Q: The target is a bacterial protein containing a PEP-utilising enzyme mobile domain: MMTRELSKSPSERLRVPGCVVRFTTESGMMKIGHGEITSGKGCTGVLRVVQSIQDVLELMQGDLSETIVLTTSASATTLTPIFPKIKGIICTAGGPTSHLAIVAREFGLPCVMGSEIHYDGQLDGQRVSFNDEGEIFLASHE

The starting design is a 76-residue minibinder: NRERDRRRARELMMTIRGLREDIRFLRRMIKELSKQNKRNGGNSKVEQMLEEFKEQMRFLRRLKRRYRRRLRRNLR

Here is the predicted structure of the unmutated complex.
């Protein structure tokens, strides 16, 4: 893969004429953020954005065994029905003493708190992972 | 140390309060979905969802009791 002017791809990166440059690892995973692991270890799955109990009720209609929930609330309240069904949680708020983190730990559920996400596209439905260091990745389609 | 004990007690009380809110929320959801399900003649997916909510509520109540025991020990 060869590149261009700010540093860029044919595929998804900084713009150089005729080239698109990606800031990715050689594995095709793109780092999109980081946070603090507060329970469990890193995991990989399909991200679902949850903003309300309605989102939770809709998710309960399907198989959640590969689901990583992304939420902006450090409360566990609306997520409690699905804690035993999901694979992990990414939260953009709070920290290790937040209620969400405490309850997730009691379920042995991988959980990243206080996450900063640097991605402008649609995350819902995408394959993501986070590692034991709290680095968050999006799987590339390239 | 007395300051460490007070901080731990506050953290335990906040956790217990959060669990109480979670339980209250589930109880409300069980009540609302049960009413809707009876009105609609019963739906097996809703009945399964209700059982899952009830199981979760029972688990959270046990967890809250565990945290209350920890708080009592901390205040001894």
């Amino acid at each position: 893969m060869m590149t261009r002017e700010l540093s860029k791809s044919p595929s998804e990166r900084l713009r150089v004429p005729g080239c698109v440059v990606r800031f990715t690892t050689e594995s095709g995973m793109m780092k999109i953020g980081h946070g603090e692991i507060t329970s469990g270890k890193g995991c990989t799955g399909v991200l679902r954005v949850v903003q309300s109990i309605q989102d939770v009720l809709e998710l309960m209609q399907g198989d959640l065994s590969e689901t990583i929930v992304l939420t902006t609330s450090a409360s566990a309240t609306t997520l409690t029905p699905i804690f035993p069904k999901i694979k992990g949680i990414i939260c953009t708020a709070g920290g290790p003493t937040s209620h969400l983190a405490i309850v997730a730990r009691e379920f042995g559920l991988p959980c990243v708190m206080g996450s900063e996400i640097h991605y402008d596209g649609q995350l819902d439905g995408q394959r993501v992972s986070f590692n034991d260091e709290g680095e968050i990745f999006l799987a590339s389609h390239e | 140390n007395r300051e460490r004990d007070r901080r731990r007690a506050r953290e335990l009380m906040m956790t217990i309060r959060g669990l109480r809110e979670d339980i209250r929320f589930l109880r409300r959801m069980i009540k609302e979905l049960s009413k809707q399900n009876k009105r609609n003649g019963g739906n097996s997916k809703v009945e399964q969802m209700l059982e899952e909510f009830k199981e979760q509520m029972r688990f959270l109540r046990r967890l809250k009791r565990r945290y209350r025991r920890r708080l009592r020990r901390n205040l001894r």

How does it sit?

A: Two binder helices lie against a mostly helical site. On the first, D22 hydrogen-bonds to target T77 and H99, while F25, L26 and M29 cover target I53, L57, T77, T78 and P81. The second runs past target M60, P84 and F107, with salt bridges from binder E52 to target K85 and binder R66 to target E106. All structures and binding effects here are computed and would need experimental confirmation.

Q: Does the first trial, R66F, make this a weaker binder?

A: Yes, it is predicted to be much weaker. The salt bridge to target E106 disappears, and the uncharged phenylalanine finds no steady partner. That charge pairing probably matters.

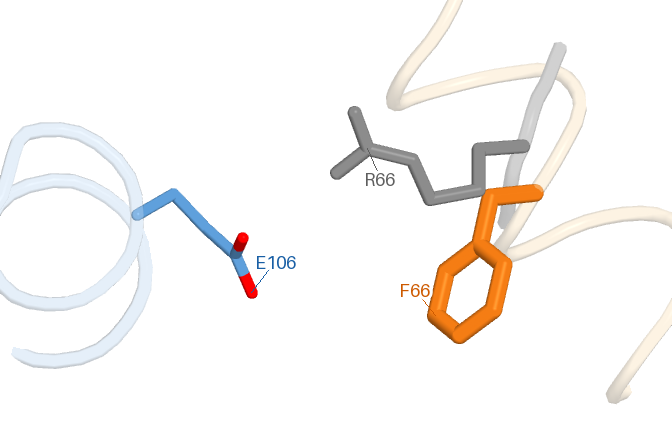
R66F beside target E106, with the old side chain gray, the new one orange and target residues blue. Throughout, dashed lines are the polar contacts of just the one model drawn; the description keeps to bonds found in a majority of the models.

Q: Would I regret ordering M49Q?

A: No, predicted binding improves. Methionine rested against target M60, whereas glutamine hydrogen-bonds to target K85, so a polar side chain may suit this second-helix position. M49Q joins the parent sequence.

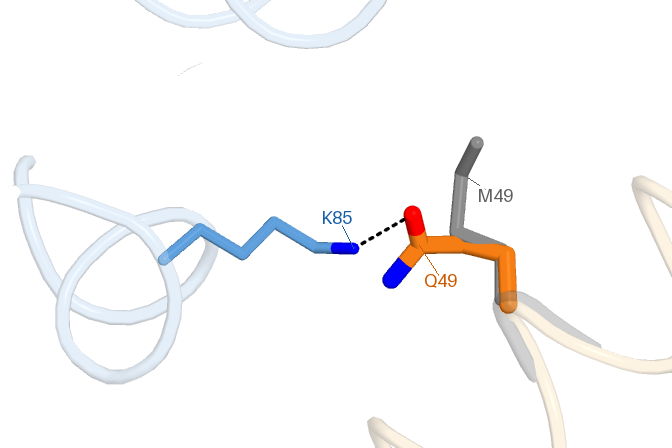
M49Q near target K85, with the old binder laid onto the new pose.

Q: Does binding rise after F53L?

A: No, it stays about flat in the prediction. Leucine touches target M60 and P81 just as phenylalanine did, suggesting that the ring is dispensable. The parent sequence keeps F53.

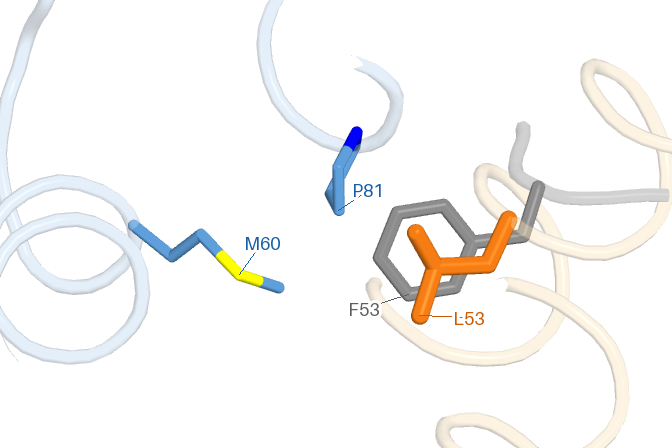
F53L with target M60 and P81.

Q: Rate E11L/F25P/Q49Y/L60F: helps, hurts or neutral?

A: It hurts badly, with no reliable complex predicted. Binder F25 covered target I53, T77, T78 and P81, and proline could both remove that cover and distort the helix. The other replacements may share the blame.

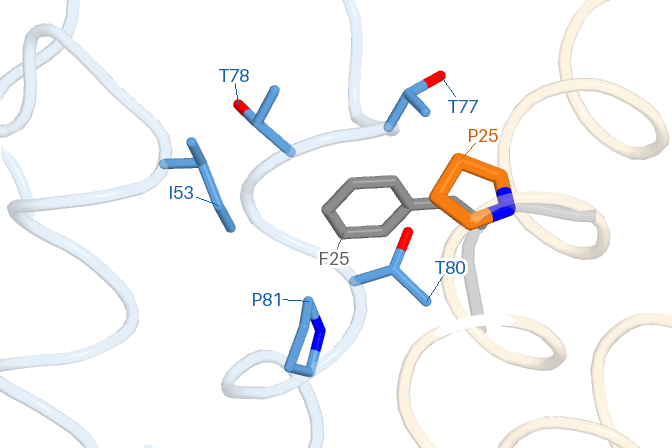
F25P laid onto the parent's pose, near target I53, T77, T78, T80 and P81.

Q: Is the binder weaker with L60V?

A: Yes, predicted binding is weaker. In the parent sequence, binder L60 leans against target F107. Valine makes no steady contact, probably because it is too short.

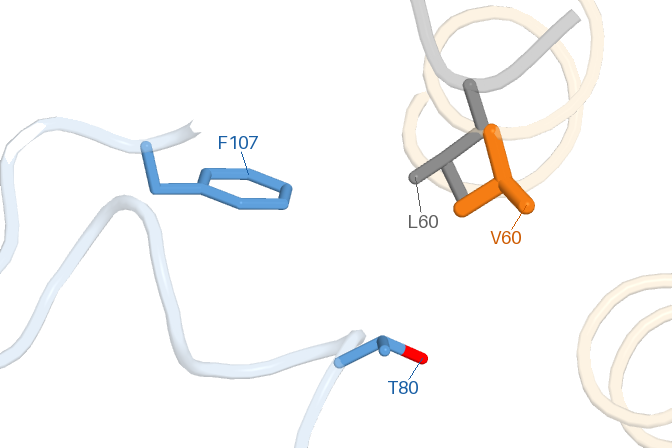
L60V with target T80 and F107.

Q: Is D22R an order I'd regret?

A: Probably, as modelled binding gets far worse. Aspartate hydrogen-bonded to target T77 and H99. Arginine instead bonds to target T80 and the backbone of S75 and A76, and touches T77 and V103. These new contacts apparently cannot replace the original bonds.

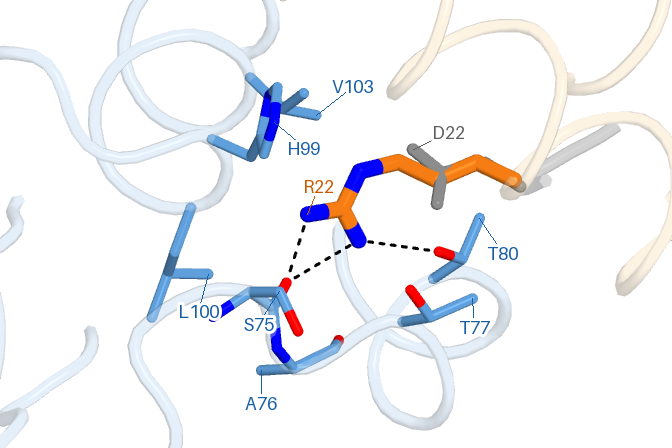
D22R among target S75, A76, T77, T80, H99 and V103.

Q: Determine whether binding rises after D22G.

A: No, predicted binding falls sharply, and the binder cannot be placed with confidence. Glycine has no side chain to bond with target T77 and H99, and may also loosen the helix.

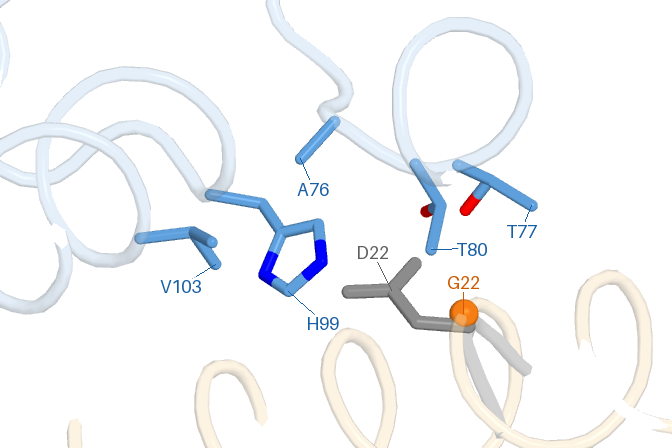
D22G laid onto the parent's pose, near target T77 and H99.

Q: How would you rate F25L?

A: Neutral, by prediction. Leucine loses target T78 but still covers I53, T77 and P81, so a smaller hydrophobic side chain can apparently serve. F25 stays.

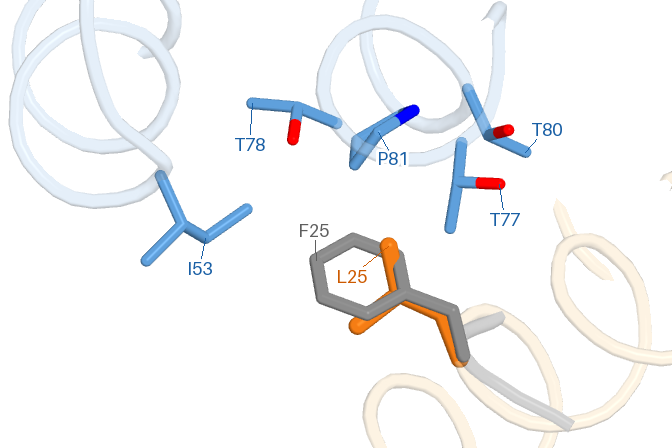
F25L with target I53, T77, T78 and P81.

Q: Does E11L/L19I/D22N/F25W weaken the binder?

A: Yes, greatly in the prediction, which gives no dependable arrangement. Asparagine removes the charge beside target H99, and tryptophan may crowd the surface around target T77, but this trial cannot separate the causes.

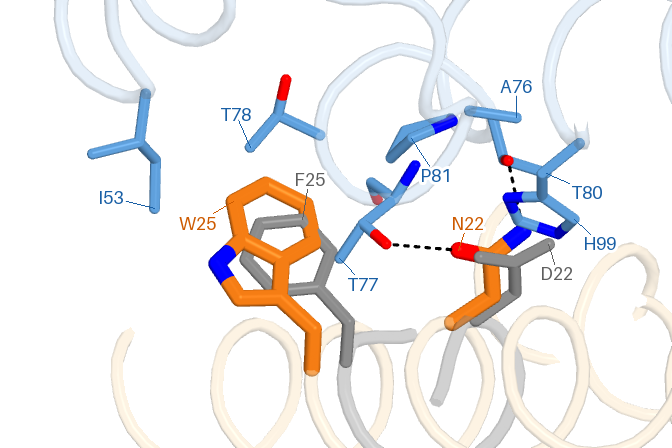
F25W and D22N near target I53, T77, P81 and H99.

Q: Would I be sorry to order E21Q/E52D/L60S/Y67G?

A: Probably; computed binding is far worse and the placement uncertain. The replacements shorten the binder side chains that met target K85, F107 and E106, and any of these could contribute.

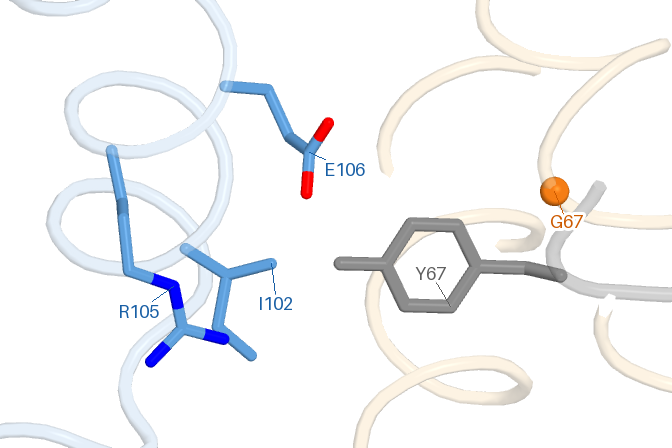
Y67G near target I102, R105 and E106.

Q: Does binding go up with G18D/F53Q/L63V/Y67W?

A: No, it is predicted to stay about level. Binder D18 touches target H99, in place of glycine's backbone bond. Q53 leaves target M60 but bonds to the backbone of P81. V63 still meets target E106, while W67 keeps a hydrogen bond there and reaches I102. Gains and losses may cancel, and none is carried forward.

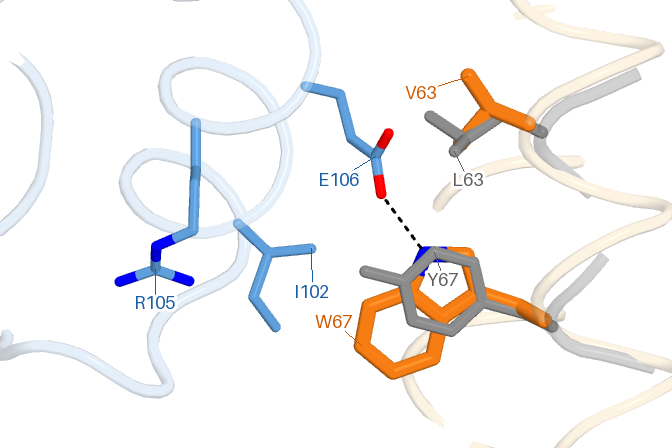
Y67W and L63V with target I102, R105 and E106.

Q: Does D22S help, hurt or do neither?

A: It hurts predicted binding severely, leaving no convincing complex. Serine can hydrogen-bond, but is shorter and uncharged. Together with arginine and glycine, it suggests that target T77 and H99 need aspartate's particular reach and charge.

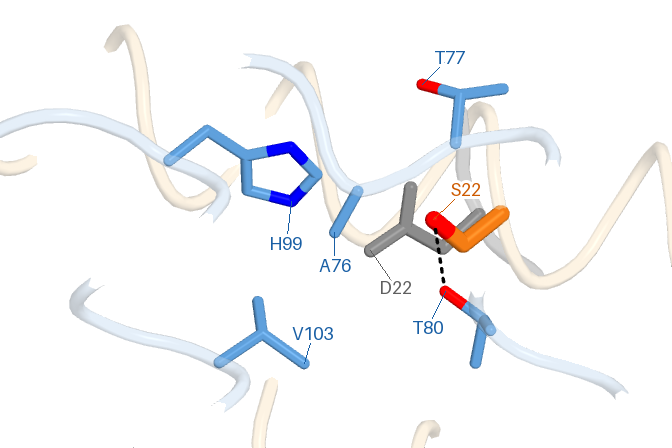
D22S near target T77 and H99.

Q: Might L26Y give a weaker binder?

A: Yes, a much weaker one is expected, with no trustworthy placement. Binder L26 sits against target T80, where there may be too little room for tyrosine's ring and hydroxyl.

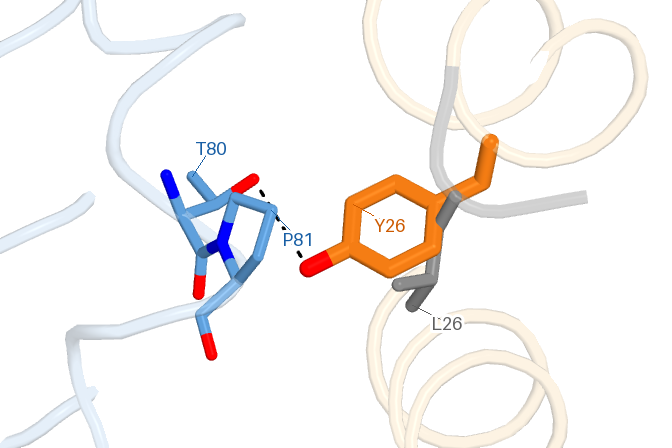
L26Y near target T80 and P81.

Q: Would ordering F25A be a cause for regret?

A: Probably, since predicted binding drops steeply. Alanine only grazes target T77 and loses I53, T78 and P81. As leucine is tolerated, the likely need is enough hydrophobic bulk.

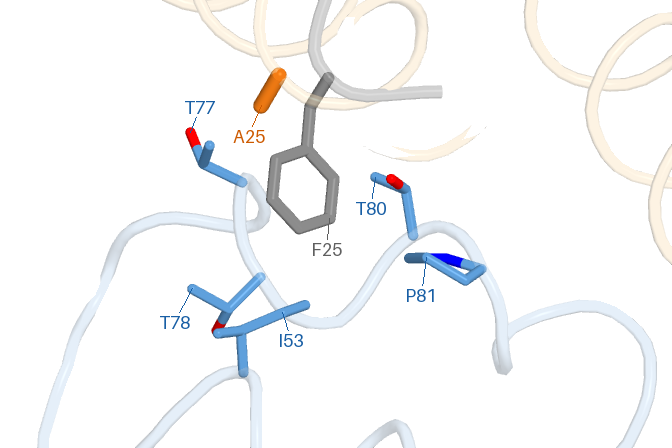
F25A with target I53, T77, T78 and P81.

Q: Determine whether G18E/L19Y/F25M/Y67I raises binding.

A: No, modelled binding falls a long way, and no clear complex emerges. Larger residues at binder 18 and 19 could crowd target H99, and isoleucine cannot make tyrosine's hydrogen bond to target E106. The effect of methionine alone is unknown.

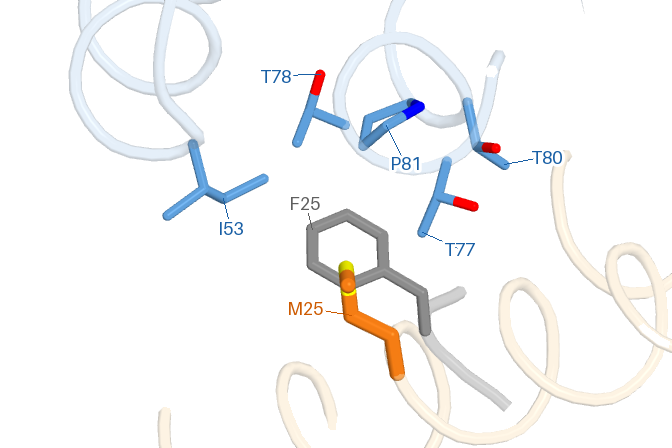
F25M near target I53, T77, T78 and P81.

Q: What is your rating of K38V/F53L/Q56T/R62A?

A: It helps, according to the prediction. Binder L53 keeps target M60 and P81. T56 still touches target P84 and F107 but gives up glutamine's contacts with T80, which binder D22 now leans against. Binder Q49 switches its bond from target K85 to the backbone of M60. Positions 38 and 62 make no steady contact before or after. F53L alone was neutral, and the contacts do not clearly explain the gain. All four replacements enter the parent sequence.

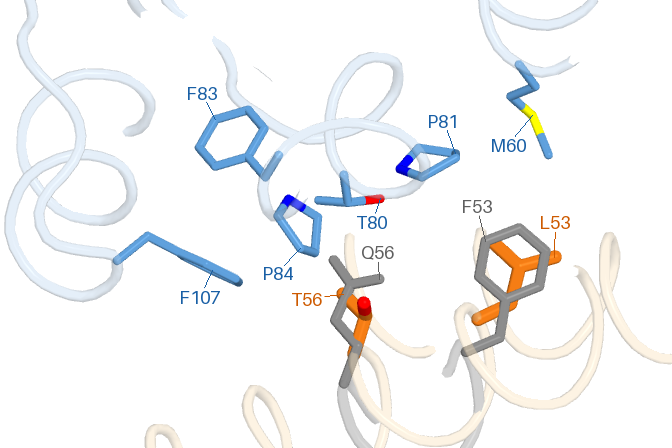
Q56T and F53L with target M60, T80, P81, P84 and F107.

Q: Is G18D/L19I/F25N/F59H a weaker binder?

A: Yes, far weaker in the prediction. Binder D18 touches target H99, but I19 hardly does, and H59 keeps target F107 while losing E106. N25 merely brushes target T77. That echoes alanine and makes lost hydrophobic cover a plausible, though unisolated, cause.

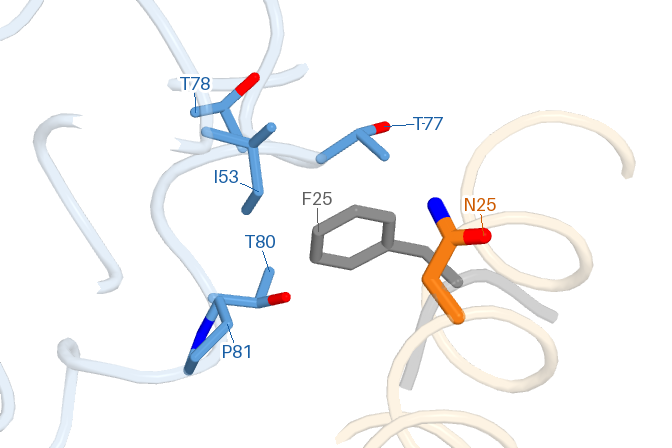
F25N with target I53, T77, T78 and P81.

Q: Would I regret L26M/L53I/R66Q/Y67N?

A: Probably; expected binding is much worse. Binder M26 loses target T80, and binder I53 loses target P81. Neither Q66 nor N67 holds target E106. The lost salt bridge recalls R66F, though the damage may be shared.

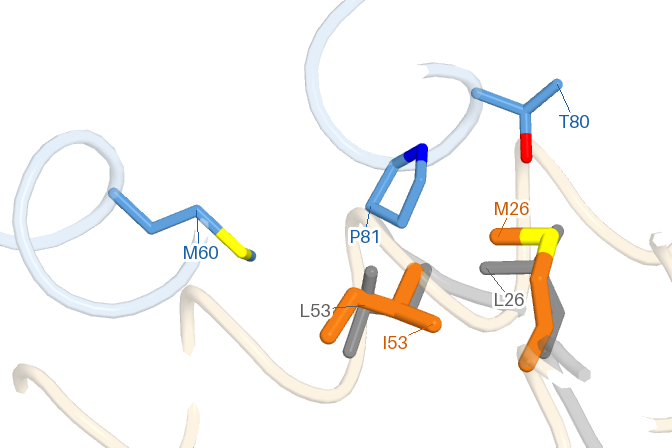
L26M and L53I with target M60, T80 and P81.

Q: Which design comes out best, and what does this target want?

A: The best carries K38V/M49Q/F53L/Q56T/R62A, has a confidently modelled interface and is predicted to bind better than the start: NRERDRRRARELMMTIRGLREDIRFLRRMIKELSKQNVRNGGNSKVEQQLEELKETMRFLRALKRRYRRRLRRNLR

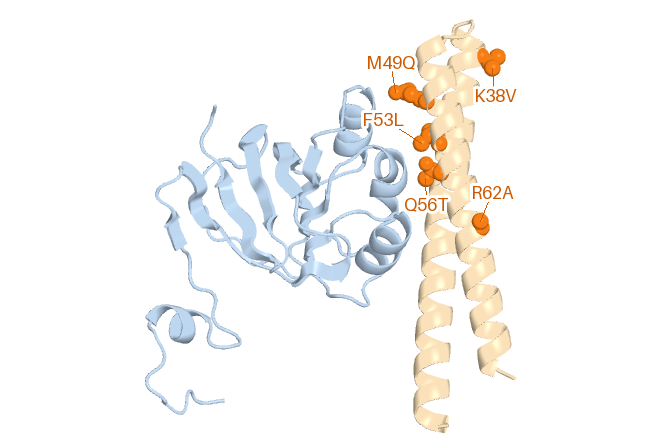
The final complex, with the target pale blue, the binder pale orange and side chains that differ from the start as orange spheres.

On the binder's first helix, the predictions favor aspartate at 22 for target T77 and H99, phenylalanine or leucine at 25 for the surface around target I53 and P81, and leucine at 26 against target T80.

On the second, they favor arginine at 66 for target E106, leucine at 60 for target F107, and glutamine over methionine at 49. Position 53 accepts phenylalanine or leucine. Threonine at 56 is supported only as part of a group, as is tryptophan as an alternative to the hydrogen-bonding tyrosine at 67.

They argue against replacing binder D22, putting a tiny residue at 25 or a bulky ring at 26, shortening L60, or removing the positive charge facing target E106.